# Side-chain requirements of a minibinder against the SLX1 GIY-YIG domain

The starting design was a 76-residue, three-helix minibinder set against the GIY-YIG domain of the structure-specific endonuclease subunit SLX1 homolog from Cryptosporidium parvum. All structures and binding effects described here were computed, not measured.

Target sequence: QLHYCYFLLSEAKKKASYIGYSVNPCRRLRQHNGEIKKGAKKTKSGVPWNLGICVGGFPDRVAALRFEWAWQHPNICKVTRDNI

Starting design: MLYTIKQLIKHAKKMEKIIKKMKGLSKSWKRRQLSNLSERRKFLQKLYREVKSGKKKISYKELFEAIAPFFKPIKN

Computed backbone of the complex, before any changes:
Amino acid sequence: QLHYCYFLLSEAKKKASYIGYSVNPCRRLRQHNGEIKKGAKKTKSGVPWNLGICVGGFPDRVAALRFEWAWQHPNICKVTRDNI
Amino acid sequence: MLYTIKQLIKHAKKMEKIIKKMKGLSKSWKRRQLSNLSERRKFLQKLYREVKSGKKKISYKELFEAIAPFFKPIKN
């Protein structure tokens, strides 16, 4: 199973972005855009969203989630203390 | 449009930095990801200059279609 981290940019809210994790980033994008069920409350106001960056091929879910965390927290101590 | 392209460049640079520092990931994986991100960043930097100078006008649809090949969604 492939693991992805993705970055979305809002067309409606020009400065709004979203960073997430999924095994199916294309389906997840449809969910964020309200095209199918299970969208996120935080992304509802920014529809439509576009997929800007997607990184995949992580060895497991834990690695992908560590990357997602680091991406969401860009100023975590100039240094990744947990070896991200 | 310029803001959007600039954000994509900014985040590609952030991802390059994170990938270089992460442990527990294979050297081949890091090499592939860094190469992909570098190509994407250079493409976007060129595009940014062309749009800023007025040489090129691009829609949101065209932008996101042009960068779609840089990612690989789940095939199954």

The binder's first helix lay across a hydrophobic surface that included target F7, L9, F67 and W71. From the second helix, W29 and Q33 hydrogen-bonded to the target backbone around G56. The third helix ran along the target strand from N50 to C54. Each variant was made from, and compared with, the best design up to that point, termed the parent sequence.

## 1. Y60W/I74L

Both mutations lay in the binder's third helix, where Y60 touched target E11 and I74 touched target Y4. Predicted binding was essentially unchanged. W60 spread over target L9, S10, E11 and K14, while L74 reached Y4, P25 and C54, but this wider coverage brought no evident benefit.

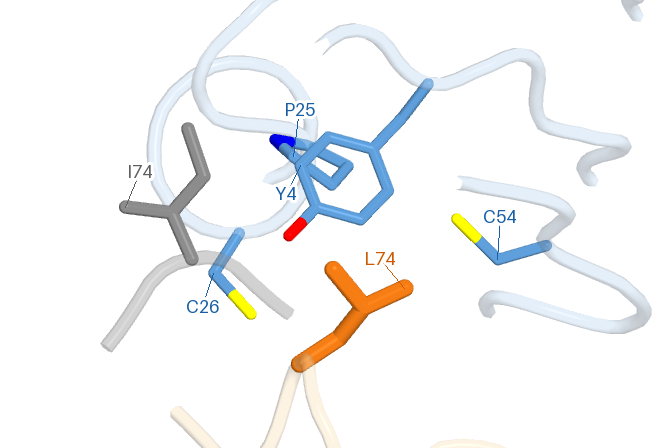
I74L near target Y4, P25, C26 and C54, with the old binder overlaid on the new pose (old side chain gray, new orange, target residues blue). In every panel, a dashed line is a polar contact in that particular model; the text goes by what most predictions agree on, which may be fewer bonds.

## 2. Y60F

This variant removed the hydroxyl from binder Y60, which rested against target E11. It was predicted to bind about as well as the parent sequence. Phenylalanine kept the same contact, suggesting that the hydroxyl contributed little.

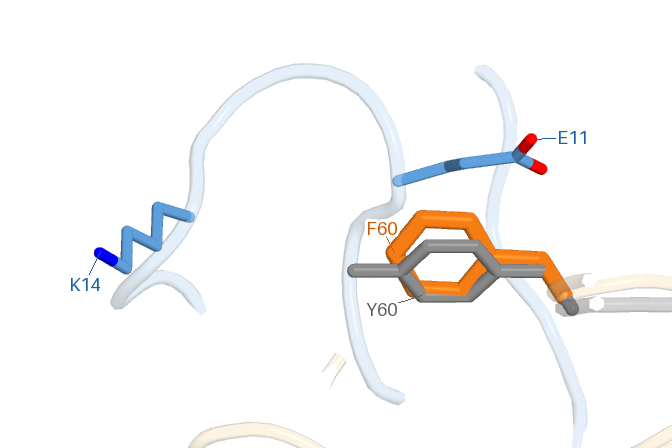
Y60F beside target E11 and K14.

## 3. R40M/I74V

In the second helix, R40 only grazed target G52, I53 and C54, while I74 in the third met target Y4. Replacing both had no clear effect on modelled binding. M40 settled against target I53, and the shorter V74 lost steady contact. Either both changes were minor or they offset each other.

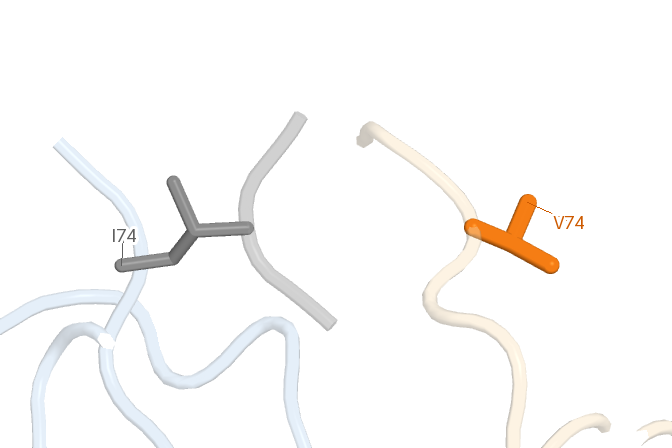
I74V with the old binder overlaid on the new pose and no target residue near enough to draw.

## 4. L25V

Binder L25, in the loop after the first helix, lay against target P59. With valine there, computed binding stayed level. V25 still reached the proline, and binder M22 gained contact with target F58, so a smaller hydrophobic residue appeared sufficient.

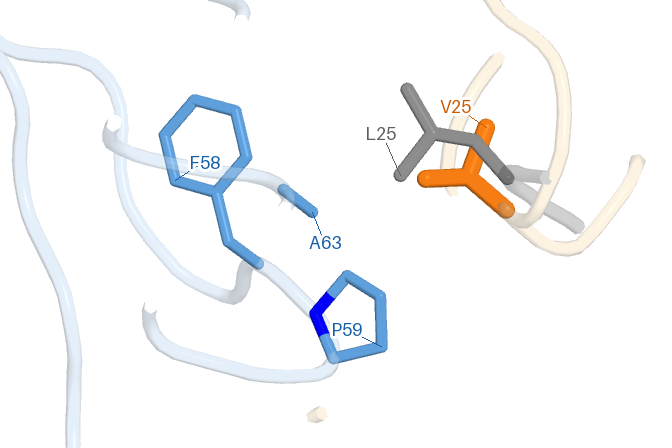
L25V with target F58, P59 and A63.

## 5. I67S/P73L

Within the third helix, I67 covered target G52 and P73 brushed target Y4. The pair was predicted neither to strengthen nor to weaken binding. S67 only skimmed G52, L73 made no lasting contact, and binder Y60 left target E11. These contacts seemed dispensable.

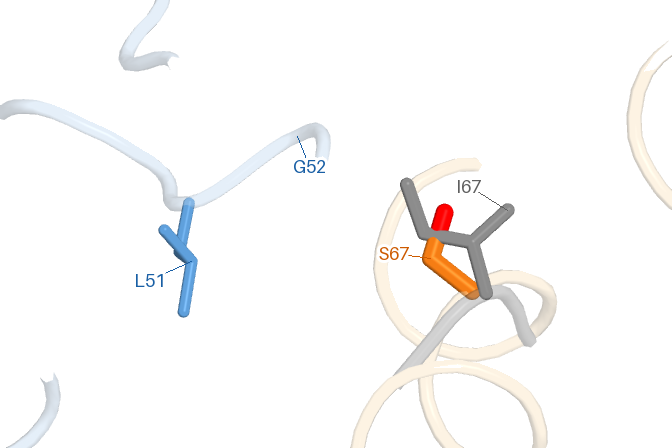
I67S next to target L51 and G52.

## 6. I18M/Q33F

I18 in the first helix sat among target F67, A70 and W71. Q33 in the second touched target V55 and hydrogen-bonded to the backbone of G56. Together, the mutations were predicted to weaken binding.

M18 kept the same partners, whereas F33 retained V55 but lost the hydrogen bond, and binder L8 lost contact with target F7. Depriving a backbone group of its polar partner was a plausible cause, although neither mutation was tested alone.

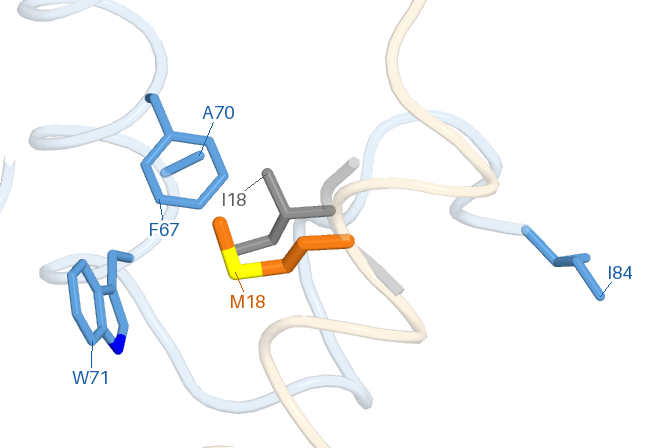
I18M among target F67, A70, W71 and I84.

## 7. F71N/K75L

Near the end of the third helix, F71 lay on target L51 and C54, and K75 had no stable partner. This variant was predicted to strengthen binding and became the parent sequence.

N71 fitted against target L51, I53 and C54 and hydrogen-bonded to the backbone of G52 and C54. L75 met target P25, and binder R40 gained a hydrogen bond to the G52 backbone. An amide can both donate and accept hydrogen bonds, which probably suited the exposed strand, while leucine offered the proline a nonpolar surface. The gain could not be assigned to either mutation separately.

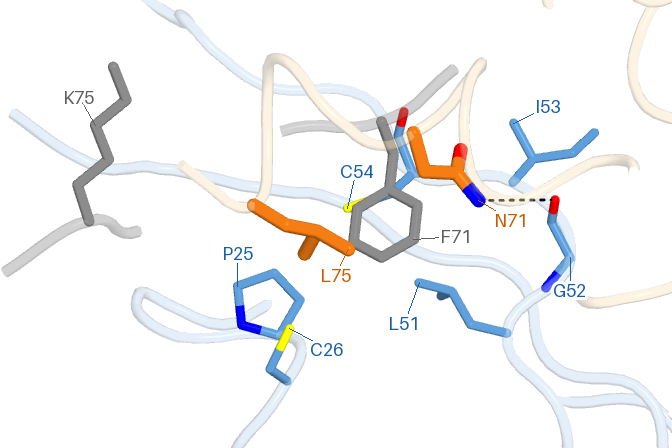
F71N/K75L with target P25, C26 and L51 through C54.

## 8. A12W

The small A12 in the first helix, in marginal contact with target I53, was exchanged for tryptophan. Predicted binding weakened. W12 pressed against target G52 and I53, and binder K14 gained a hydrogen bond to the backbone of target W71. However, binder R40 lost both its G52 hydrogen bond and its I53 contact, and binder F64 left G52. The bulky ring probably disturbed residues already fitted to the strand.

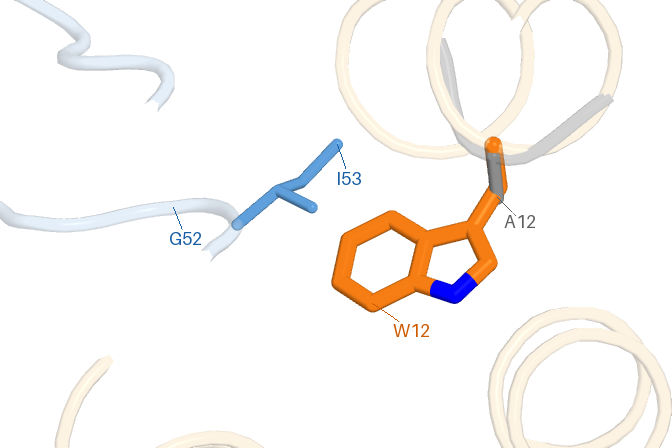
A12W beside target G52 and I53.

## 9. M15A

M15 projected from the first helix toward target I53, V55, F67 and W71. Shortening it to alanine was predicted to strengthen binding, and M15A joined F71N/K75L in the parent sequence.

A15 touched only F67 and W71. Binder K14 now hydrogen-bonded to the backbone of target W71 and H73, and binder H11 bonded to W71 through its backbone in place of its side chain. Binder F64 and N71 lost their packing against target G52 and I53, respectively. The smaller residue may have let the helix seat more favorably against the aromatic patch, outweighing those losses.

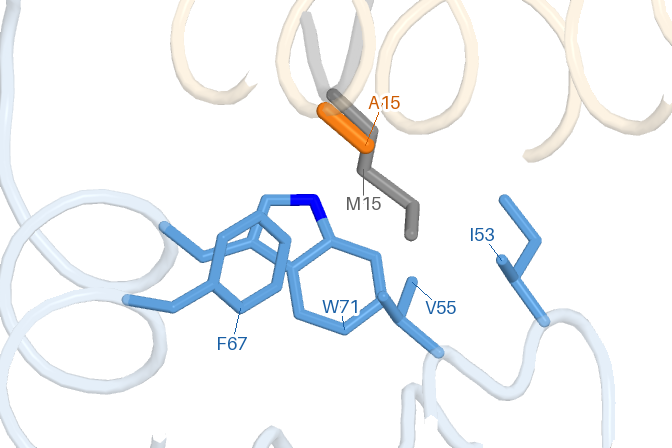
M15A with target I53, V55, F67 and W71.

## 10. Y3Q/F64T

Y3, early in the first helix, touched target K15, and F64 in the third spanned target L9, N50 and L51. Computed binding remained close to that of the parent sequence. Q3 kept K15, but T64 held only N50. Compensation may have come from binder T4 and Y60, which reached target L9 and S10, respectively, and from binder Q7, which hydrogen-bonded to the K15 backbone.

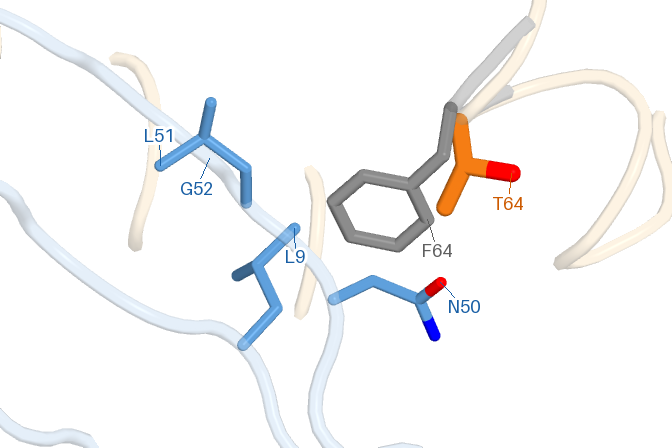
F64T near target L9, N50, L51 and G52.

## 11. Y3E/I18V

Both sites were in the first helix, with Y3 against target K15 and I18 against target F67, A70, W71 and I84. No appreciable change in binding was predicted. E3 merely grazed target K14, and V18 retained F67 and A70, while binder Q7 and N71 gained packing against target L9 and C54, respectively. Valine apparently preserved enough of the hydrophobic contact.

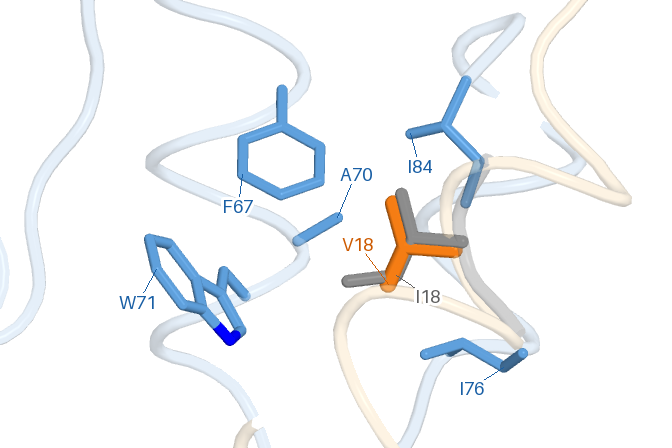
I18V among target F67, A70, W71, I76 and I84.

## 12. M22L/R40N

The binder's loop residue M22 touched target F67 and I84, while R40 lay on target I53 and hydrogen-bonded to the G52 backbone. The prediction for this pair was weaker binding.

L22 kept both partners, but N40 scarcely reached the strand. Binder I74 also lost target Y4 and C54, and binder L75 lost target P25, although binder Q7, L37 and N71 gained contacts. Asparagine was probably too short to replace arginine, though M22L may have contributed. The earlier tolerance of R40M fitted this reading, since methionine kept some reach and the hydrogen bond had not yet formed.

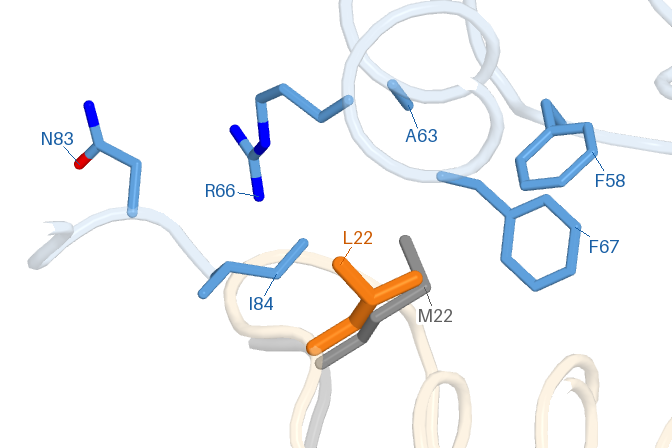
M22L with target F58, A63, R66, F67, N83 and I84.

## 13. M22Y

Binder M22, resting on target F67 and I84, was replaced by tyrosine. Modelled binding was comparable to that of the parent sequence. Y22 kept those contacts, packed against target A63 and hydrogen-bonded to its backbone. Binder A15 lost contact with F67, which may have cancelled any benefit.

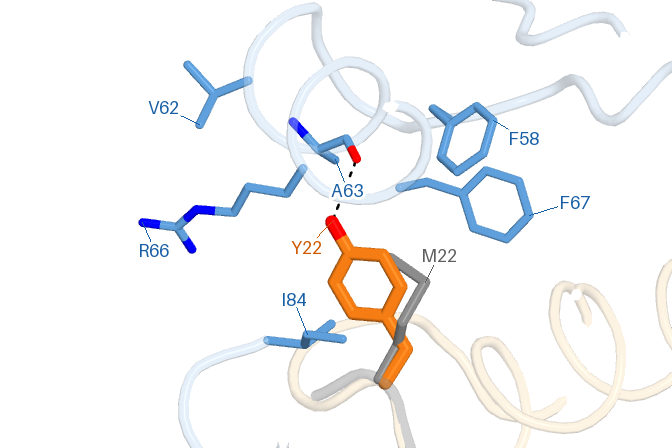
M22Y with target F58, V62, A63, R66, F67 and I84.

## 14. L37M

L37 in the second helix made only glancing contact with target I53. Methionine left predicted binding much as it was. M37 lay against I53, and binder Q7, F64 and N71 gained packing against target L9, G52 and I53, respectively. The contacts did not explain the absence of a gain.

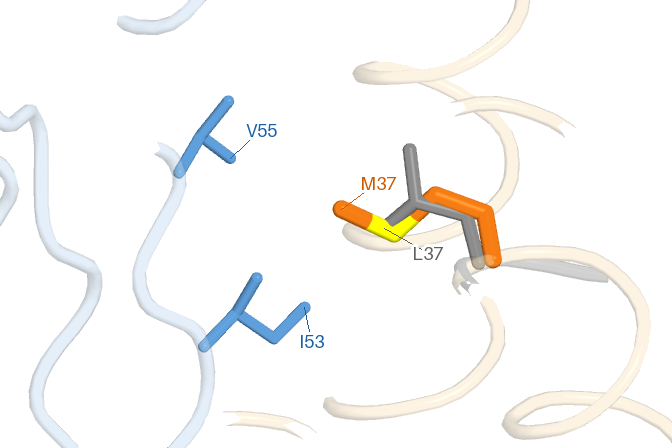
L37M beside target I53 and V55.

## 15. M22F

Phenylalanine took the place of binder M22, next to target F67 and I84. The computed effect on binding was neutral. F22 extended to target A63 and R66, and the backbone of binder L75 hydrogen-bonded to target Y4. As with tyrosine, binder A15 lost F67, suggesting that a ring here traded one contact for another.

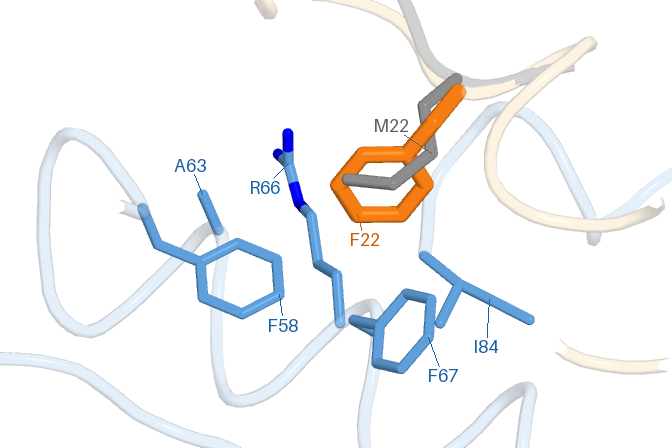
M22F with target F58, A63, R66, F67 and I84.

## 16. K23Y/N71E

The binder's loop residue K23 shared a backbone-to-backbone hydrogen bond with target I84. Binder N71 touched target L51 and bonded to the backbone of G52 and C54. The variant was expected to bind much like the parent sequence.

Y23 kept the I84 bond and added one from its backbone to target R66. E71 lost the G52 bond but retained the one to C54 and lay against L51, I53 and C54. Binder I18 and M22 also reached target I76 and R66, respectively. The remaining polar link to the strand, together with these additions, may have sufficed.

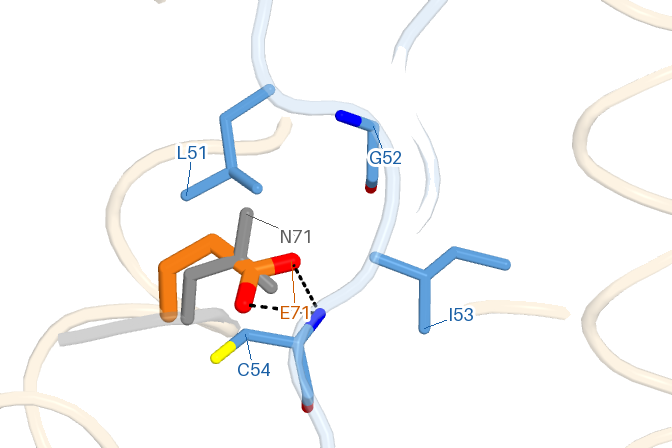
N71E alongside target L51, G52, I53 and C54.

## The best design and the preferences of the target

The best design carried M15A/F71N/K75L and was predicted to bind far more strongly than the starting design.

Final sequence: MLYTIKQLIKHAKKAEKIIKKMKGLSKSWKRRQLSNLSERRKFLQKLYREVKSGKKKISYKELFEAIAPFNKPILN

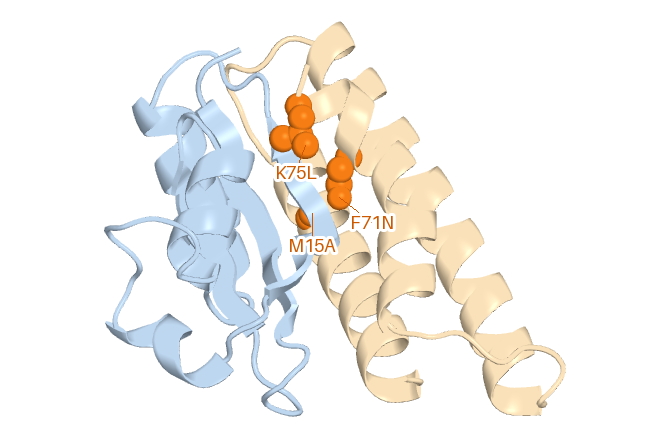
The final complex, with the target pale blue, the binder pale orange and side chains that differ from the start shown as orange spheres.

The predictions favored hydrogen bonds to the target backbone between G52 and G57, supplied by binder W29, Q33, R40 and N71. Glutamine at 33, the long arginine at 40 and a polar residue at 71 appeared well suited to this stretch. W29 was never varied, so its role rested on its contacts alone.

Hydrophobic contacts flanked these bonds. Against target F67 and W71, the predictions favored alanine over methionine at binder position 15, and accepted isoleucine or valine at 18 and methionine or an aromatic ring at nearby 22. Binder L8 covered target F7 and L9, while L75, introduced together with N71, covered the patch around target P25. Binder positions 3, 25, 37, 60, 64, 67 and 74 tolerated the substitutions tried.

The predictions argued against a bulky residue at binder position 12 and, less certainly because those mutations came in pairs, against phenylalanine at 33 or a short side chain at 40. Extra side-chain contact alone did little for predicted binding, which seemed to depend more on well-seated helices and on partners for the target's exposed backbone.